# Recognition of an OmpR/PhoB-type domain by a helical minibinder

The target is an OmpR/PhoB-type domain from a bacterium of the Terrabacteria group, a fold known for binding DNA in response regulators.

Target sequence: MELDPAAREVHKAGKPVELTYKEFELLKLLFSRRGVALTRDEILQAVWDYDYTGETRTVDMHVKALRQKLGEDIITTVRGVGYKMV

The starting binder has 92 residues: SKLTKKQVEKIFKKHKPKAMKAFRKKAKKLVKVAKRKKMPKESLIENATDLLMFAVLDLTPDEVPEDNIDYLNILREIAIKHAVAVLKELMQ

The target's site combines a helix tip (Thr20, Tyr21 and Lys22), an acidic and aromatic stretch from Trp48 to Glu55, and a helical face from Arg57 to Gln68. The binder's first helix lies against the acidic stretch, its second spans the site, and its third reaches the target's Lys64 and Gln68.

All structures and binding effects here are computational predictions, with no experimental measurement behind them. Each step mutates the running best and is compared with it.

## 1. E42Q

With E42Q, predicted affinity rises, and the variant becomes the running best. Binder residue 42, in the second helix, packs against target Tyr21 as either glutamate or glutamine, while binder Asn47 loses its hydrogen bond to target Tyr52. The contacts do not explain the gain, though a neutral amide may be cheaper to shield from water beside the ring.

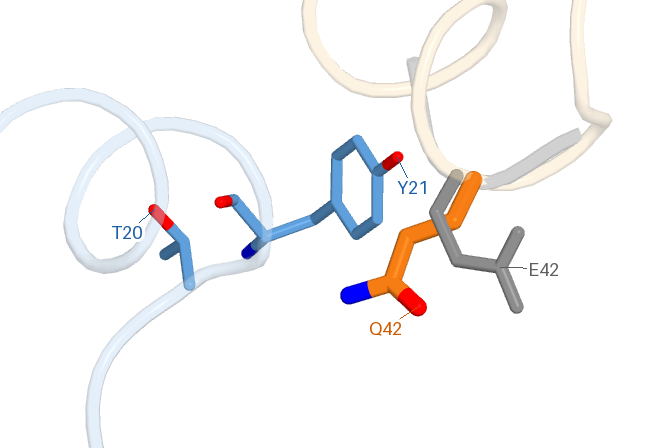
E42Q beside target Thr20 and Tyr21, with the old side chain in gray, the new one in orange and target residues in blue. Dashes in these pictures mark polar contacts in a single prediction; the discussion ignores those that don't recur across predictions.

## 2. S43W

S43W ranks far lower. Binder Ser43, in the second helix, hydrogen-bonds to target Lys22; with tryptophan there, no reliable complex is predicted. The indole probably cannot fit where a small hydroxyl serves.

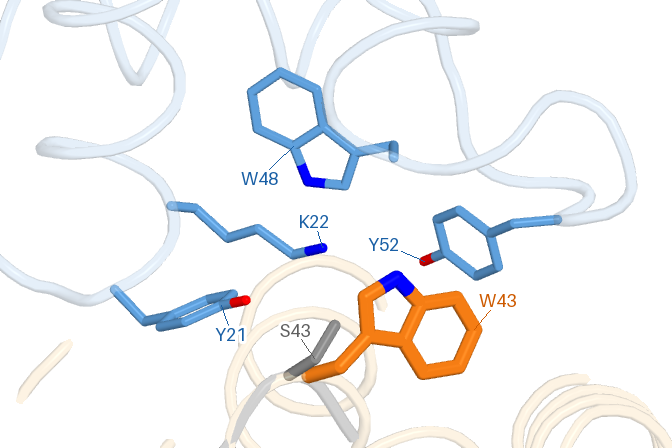
S43W, laid onto the earlier design's pose, near target Tyr21, Lys22, Trp48 and Tyr52.

## 3. E46P + R76A

E46P + R76A is predicted to weaken binding greatly. Binder Glu46 packs against target Tyr21 and Lys22 and hydrogen-bonds to their backbone, whereas binder Arg76, in the third helix, only grazes target Met61. The variant's placement is uncertain. Proline is the likelier cause, since it removes the carboxylate and can distort the second helix.

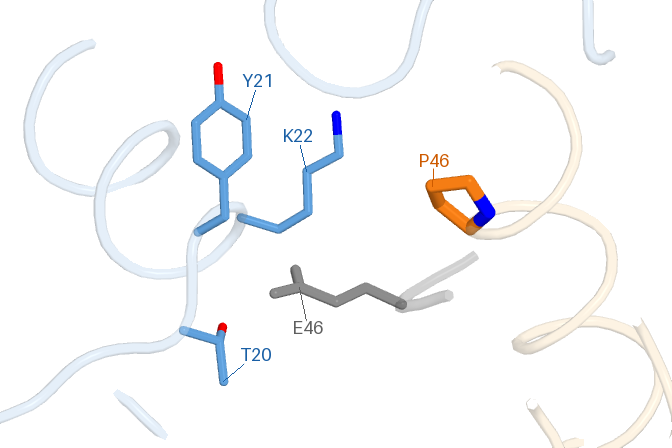
E46P beside target Thr20, Tyr21 and Lys22.

## 4. K37N + E46D

Predicted affinity falls with K37N + E46D. In the binder's first loop, Asn37 trades lysine's salt bridge to target Asp49 for a hydrogen bond and stops packing against target Asp51. Binder Asp46 keeps the backbone hydrogen bonds but no longer packs on target Tyr21. Either the lost charge or the shorter reach could be responsible.

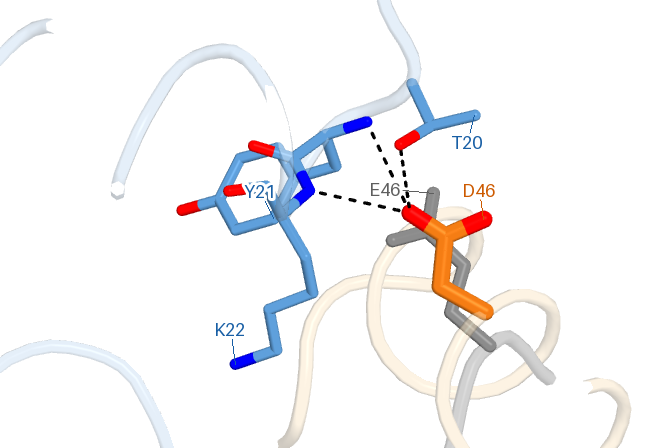
E46D beside target Thr20, Tyr21 and Lys22.

## 5. S43D + E46L

S43D + E46L ranks much lower, and no convincing bound arrangement emerges. Both of the binder residues replaced hydrogen-bond to the target's helix tip. Leucine's side chain cannot accept bonds from the backbone there, and aspartate evidently does not compensate, despite the nearby positive charge of target Lys22.

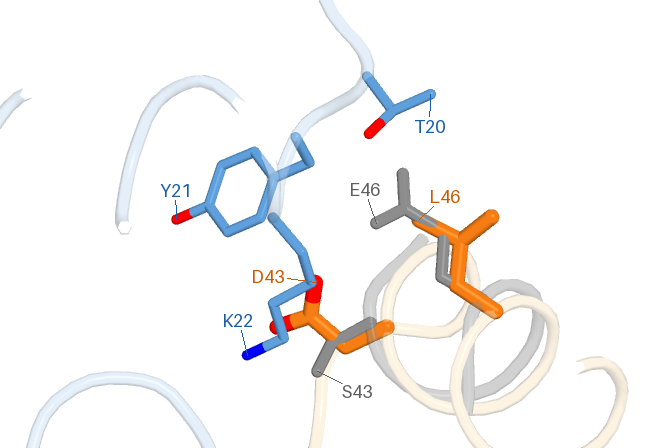
E46L and S43D near target Thr20, Tyr21 and Lys22.

## 6. N47W + D58E

Predicted affinity falls sharply with N47W + D58E. In the binder's second helix, Asn47 packs against target Tyr52 and Asp58 forms a salt bridge with target Arg57. The variant cannot be placed with confidence, so crowding by the indole and a misplaced carboxylate both remain conjectures.

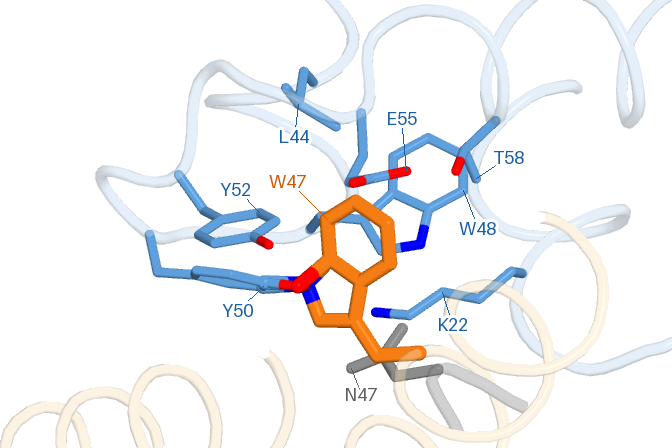
N47W among target Lys22, Leu44, Trp48, Tyr50, Tyr52, Glu55 and Thr58.

## 7. E46Q + N47D

E46Q + N47D is predicted to weaken binding. The pair shifts a negative charge one residue along the binder, from the target's helix tip to the position against target Tyr52, and the binding mode becomes uncertain. Size and net charge hardly change, which suggests that the location of the charge matters.

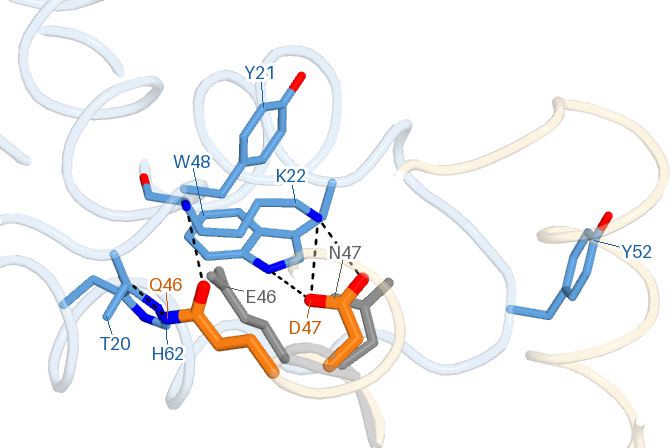
E46Q and N47D near target Thr20, Tyr21, Lys22, Trp48, Tyr52 and His62.

## 8. V33W + F54L

V33W + F54L is predicted to strengthen binding greatly and becomes the running best. In the binder's first helix, Val33 only brushes target Asp51, whereas Trp33 packs against target Tyr50. In the second, Leu54 keeps phenylalanine's packing against target Glu55, Arg57 and Met61 but leaves Thr58.

Binder Asn47 and Asp50 gain hydrogen bonds to target Lys22 and Trp48, respectively. Binder Asp58 moves clear of the like-charged target Glu55, though binder Arg36 loses its salt bridge to target Asp51. The second helix may be seated better, but neither mutation can be credited alone.

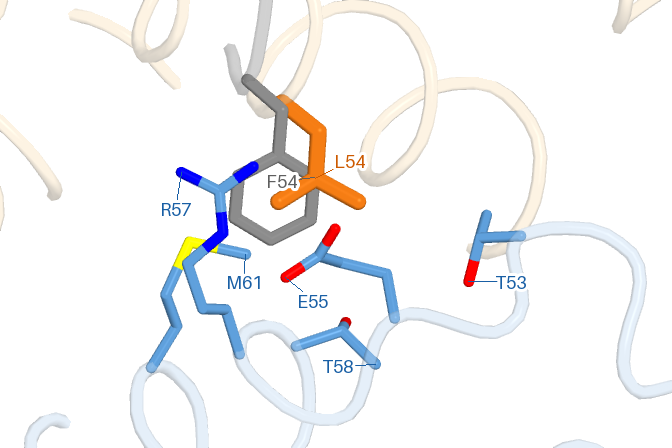
F54L near target Thr53, Glu55, Arg57, Thr58 and Met61.

## 9. N47M + L54E

N47M + L54E ranks far lower. Binder Met47 packs against target Lys22 and Trp48 but gives up asparagine's hydrogen bonds to Lys22 and Tyr52. Binder Glu54 finds hydrogen bonds around target Glu55 and Thr58, yet leaves Met61 and brings its negative charge close to that of Glu55. Repulsion and the lost bonds at position 47 plausibly outweigh the new contacts.

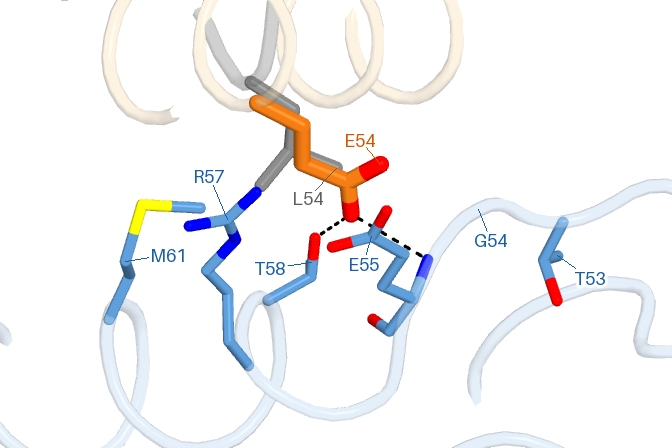
L54E near target Thr53, Gly54, Glu55, Arg57, Thr58 and Met61.

## 10. W33F + D58H

With W33F + D58H, predicted affinity drops steeply. Binder Phe33 packs against target Asp49, Asp51 and Tyr52 in place of Tyr50. Binder His58 only skims target Arg57, where aspartate forms a salt bridge. The missing charge pair is a plausible cause, although the altered ring may contribute.

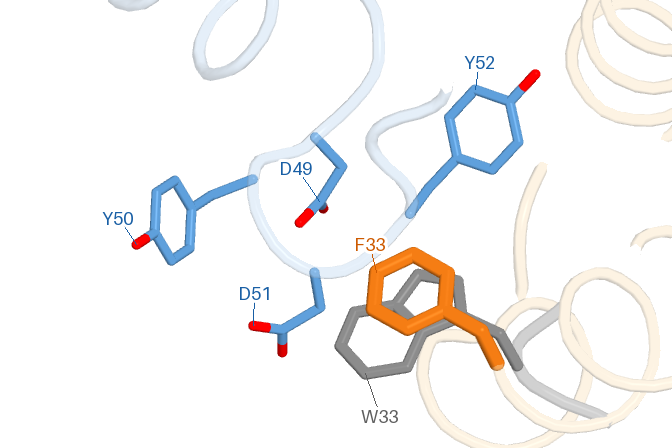
W33F beside target Asp49, Tyr50, Asp51 and Tyr52.

## 11. E46L + R76W

E46L + R76W is predicted to weaken binding severely, leaving no dependable model of the complex. Binder Arg76 makes only glancing contact with target His62, while Glu46 packs against target Thr20, Tyr21 and Lys22 and bonds to the backbone. As in step 5, suspicion falls on the loss of that carboxylate, though the added tryptophan is not excluded.

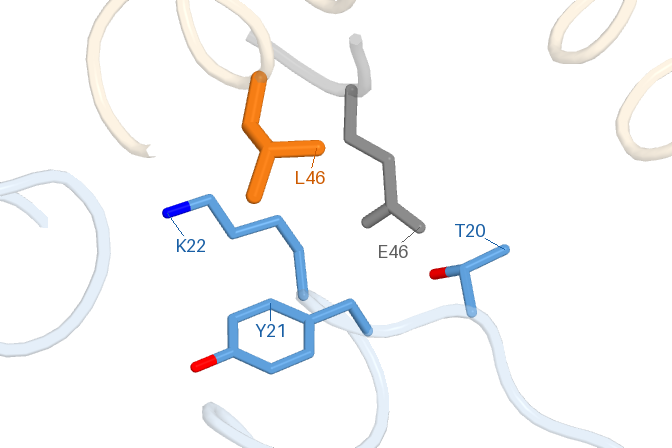
E46L beside target Thr20, Tyr21 and Lys22.

## 12. E46D + D58E

E46D + D58E ranks much lower. Binder Asp46 still packs against target Tyr21 and Lys22 but loses the backbone hydrogen bonds, and binder Glu58 fails to keep the salt bridge to target Arg57. Binder Ser43 also lets go of target Lys22. Both charges are conserved, so side-chain length appears to matter.

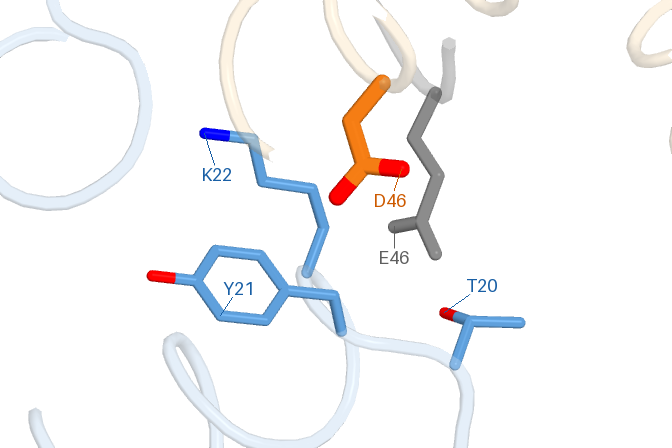
E46D near target Thr20, Tyr21 and Lys22.

## 13. L30M + M39H

Predicted affinity rises with L30M + M39H, which is carried forward. In the binder's first helix, Met30 packs against target Tyr52, which leucine only grazes. In the following loop, His39 hydrogen-bonds to target Asp51, whereas methionine has no lasting contact.

Binder Lys26 gains a backbone hydrogen bond with target Thr53, and binder Pro40 meets target Tyr21, although some contacts with target Thr58 and Met61 are lost. A flexible chain against the ring and a donor facing the carboxylate could both help.

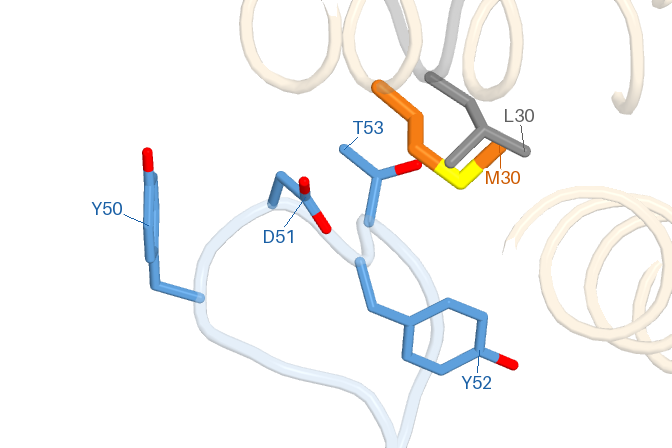
L30M near target Tyr50, Asp51, Tyr52 and Thr53.

## 14. A34V + N47S

A34V + N47S ranks lower. In the first helix, binder Val34 loses alanine's faint contact with target Asp51. Binder Ser47 keeps the hydrogen bond to target Lys22 but neither bonds to the Trp48 backbone nor packs against Tyr52. Serine may be too short to link these partners as asparagine does.

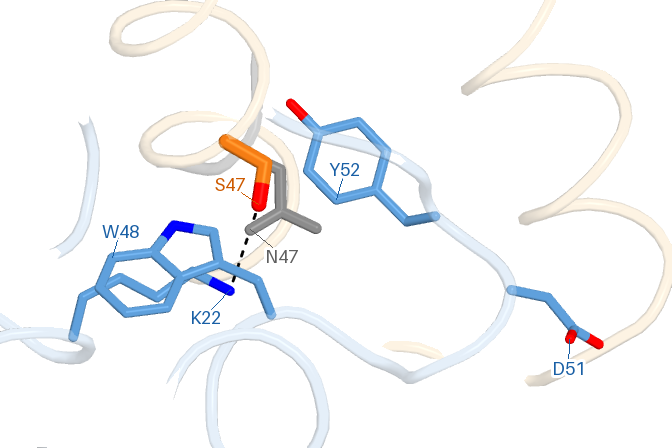
N47S near target Lys22, Trp48, Asp51 and Tyr52.

## 15. W33T

W33T leaves predicted affinity about the same, and the running best keeps its tryptophan. Either binder residue packs against target Asp51, and with threonine, binder Lys29 and His39 make additional contact with the acidic loop. A large ring therefore seems dispensable at position 33 in this design.

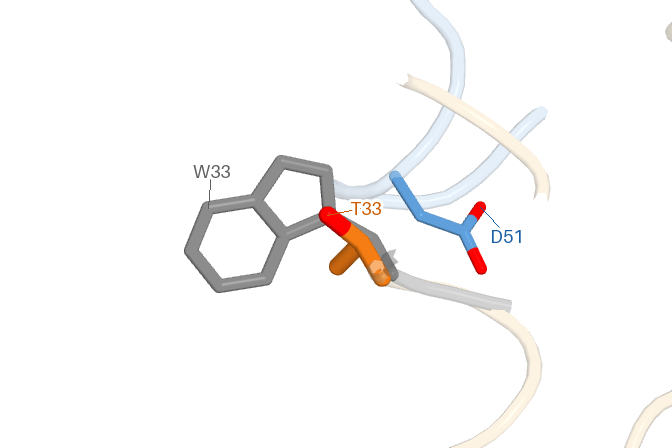
W33T beside target Asp51.

## 16. P40L + S43E

P40L + S43E is predicted to weaken binding markedly. Binder Leu40 packs against target Tyr21 as proline does, and Glu43 turns serine's hydrogen bond to target Lys22 into a salt bridge. However, binder Lys26, Met30 and His39 lose their respective contacts with target Thr53, Tyr52 and Asp51. A larger residue at 43, or a loop freed of its proline, may shift the binder away from them.

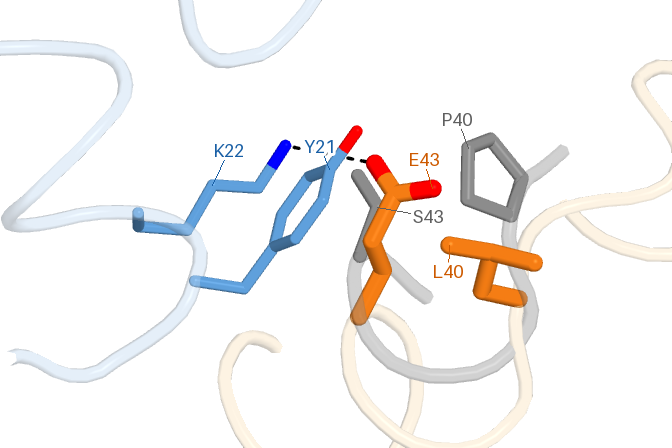
S43E and P40L beside target Tyr21 and Lys22.

## 17. H39Q

With H39Q, predicted affinity falls a long way. Binder Gln39 only brushes target Lys22 and Asp49, and histidine's hydrogen bond to target Asp51 disappears. Binder Lys26, Pro40 and Asn47 also lose interactions, and a restored salt bridge from binder Arg36 to target Asp51 does not compensate. This lone mutation shows that His39 matters to the prediction, perhaps because its rigid ring holds a donor in place.

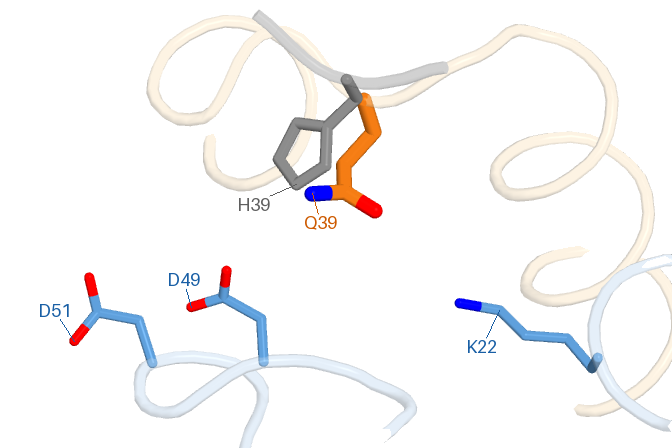
H39Q near target Lys22, Asp49 and Asp51.

## 18. Q42V + L54V

Q42V + L54V ranks lower. Binder Val42 still packs against target Tyr21, but binder Val54 reaches only target Glu55, losing leucine's contact with Gly54 and Arg57. The contacts of binder Lys26, Met30 and His39 with the acidic loop also lapse. Shorter reach may be responsible, as may valine's poorer suitability for a helix.

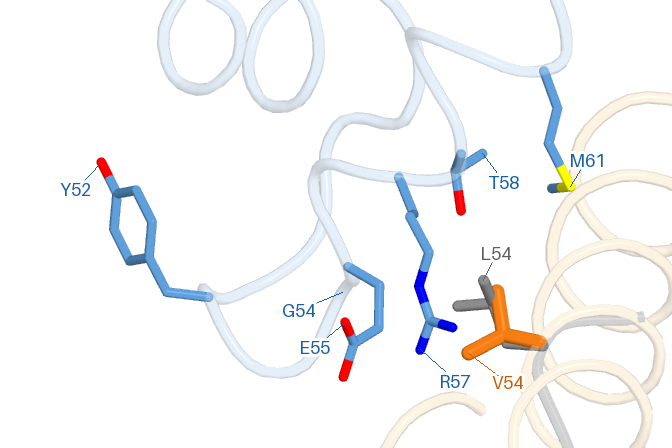
L54V near target Tyr52, Gly54, Glu55, Arg57, Thr58 and Met61.

## What the target favors

The best design comes from step 13 and carries L30M + V33W + M39H + E42Q + F54L. It ranks far higher than the starting binder, and its interface is modelled with confidence.

Final sequence: SKLTKKQVEKIFKKHKPKAMKAFRKKAKKMVKWAKRKKHPKQSLIENATDLLMLAVLDLTPDEVPEDNIDYLNILREIAIKHAVAVLKELMQ

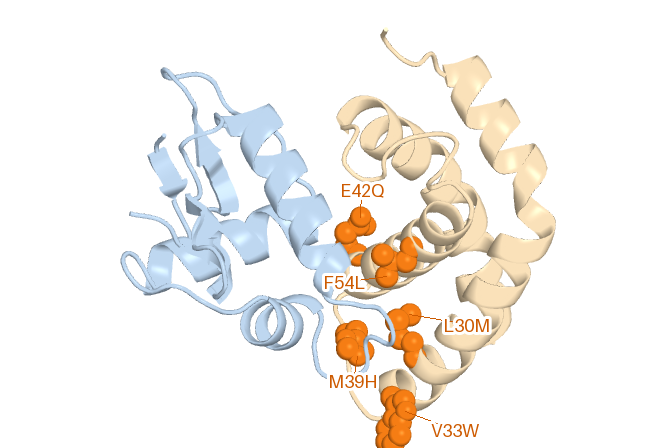
The whole final complex, with the target in pale blue, the binder in pale orange and side chains that differ from the start as orange spheres.

At the target's helix tip, the predictions favor binder Glu46 against the backbone, a small Ser43 bonding to target Lys22, and a neutral Gln42 beside target Tyr21. Binder Asn47 links this region to target Trp48 and Tyr52. Every variant altering position 46 or 47 ranks lower, although each carries a second mutation.

Along the acidic loop, they favor binder His39 facing target Asp51, Lys37 pairing with target Asp49, and Met30 against target Tyr52. Binder position 33 accepts tryptophan or threonine. Near target Glu55 and Arg57, they favor a medium-sized aliphatic Leu54 on the binder, with Asp58 supplying the salt bridge to Arg57. Of these preferences, only those at positions 33, 39, 42 and 43 are tested by single mutations.

The predictions argue against bulk or negative charge at binder positions 43 and 47, a carboxylate or a short branched residue at 54, and the assumption that similar residues are interchangeable at 39, 46 and 58. This target appears to reward polar groups of the right reach more than added size or charge.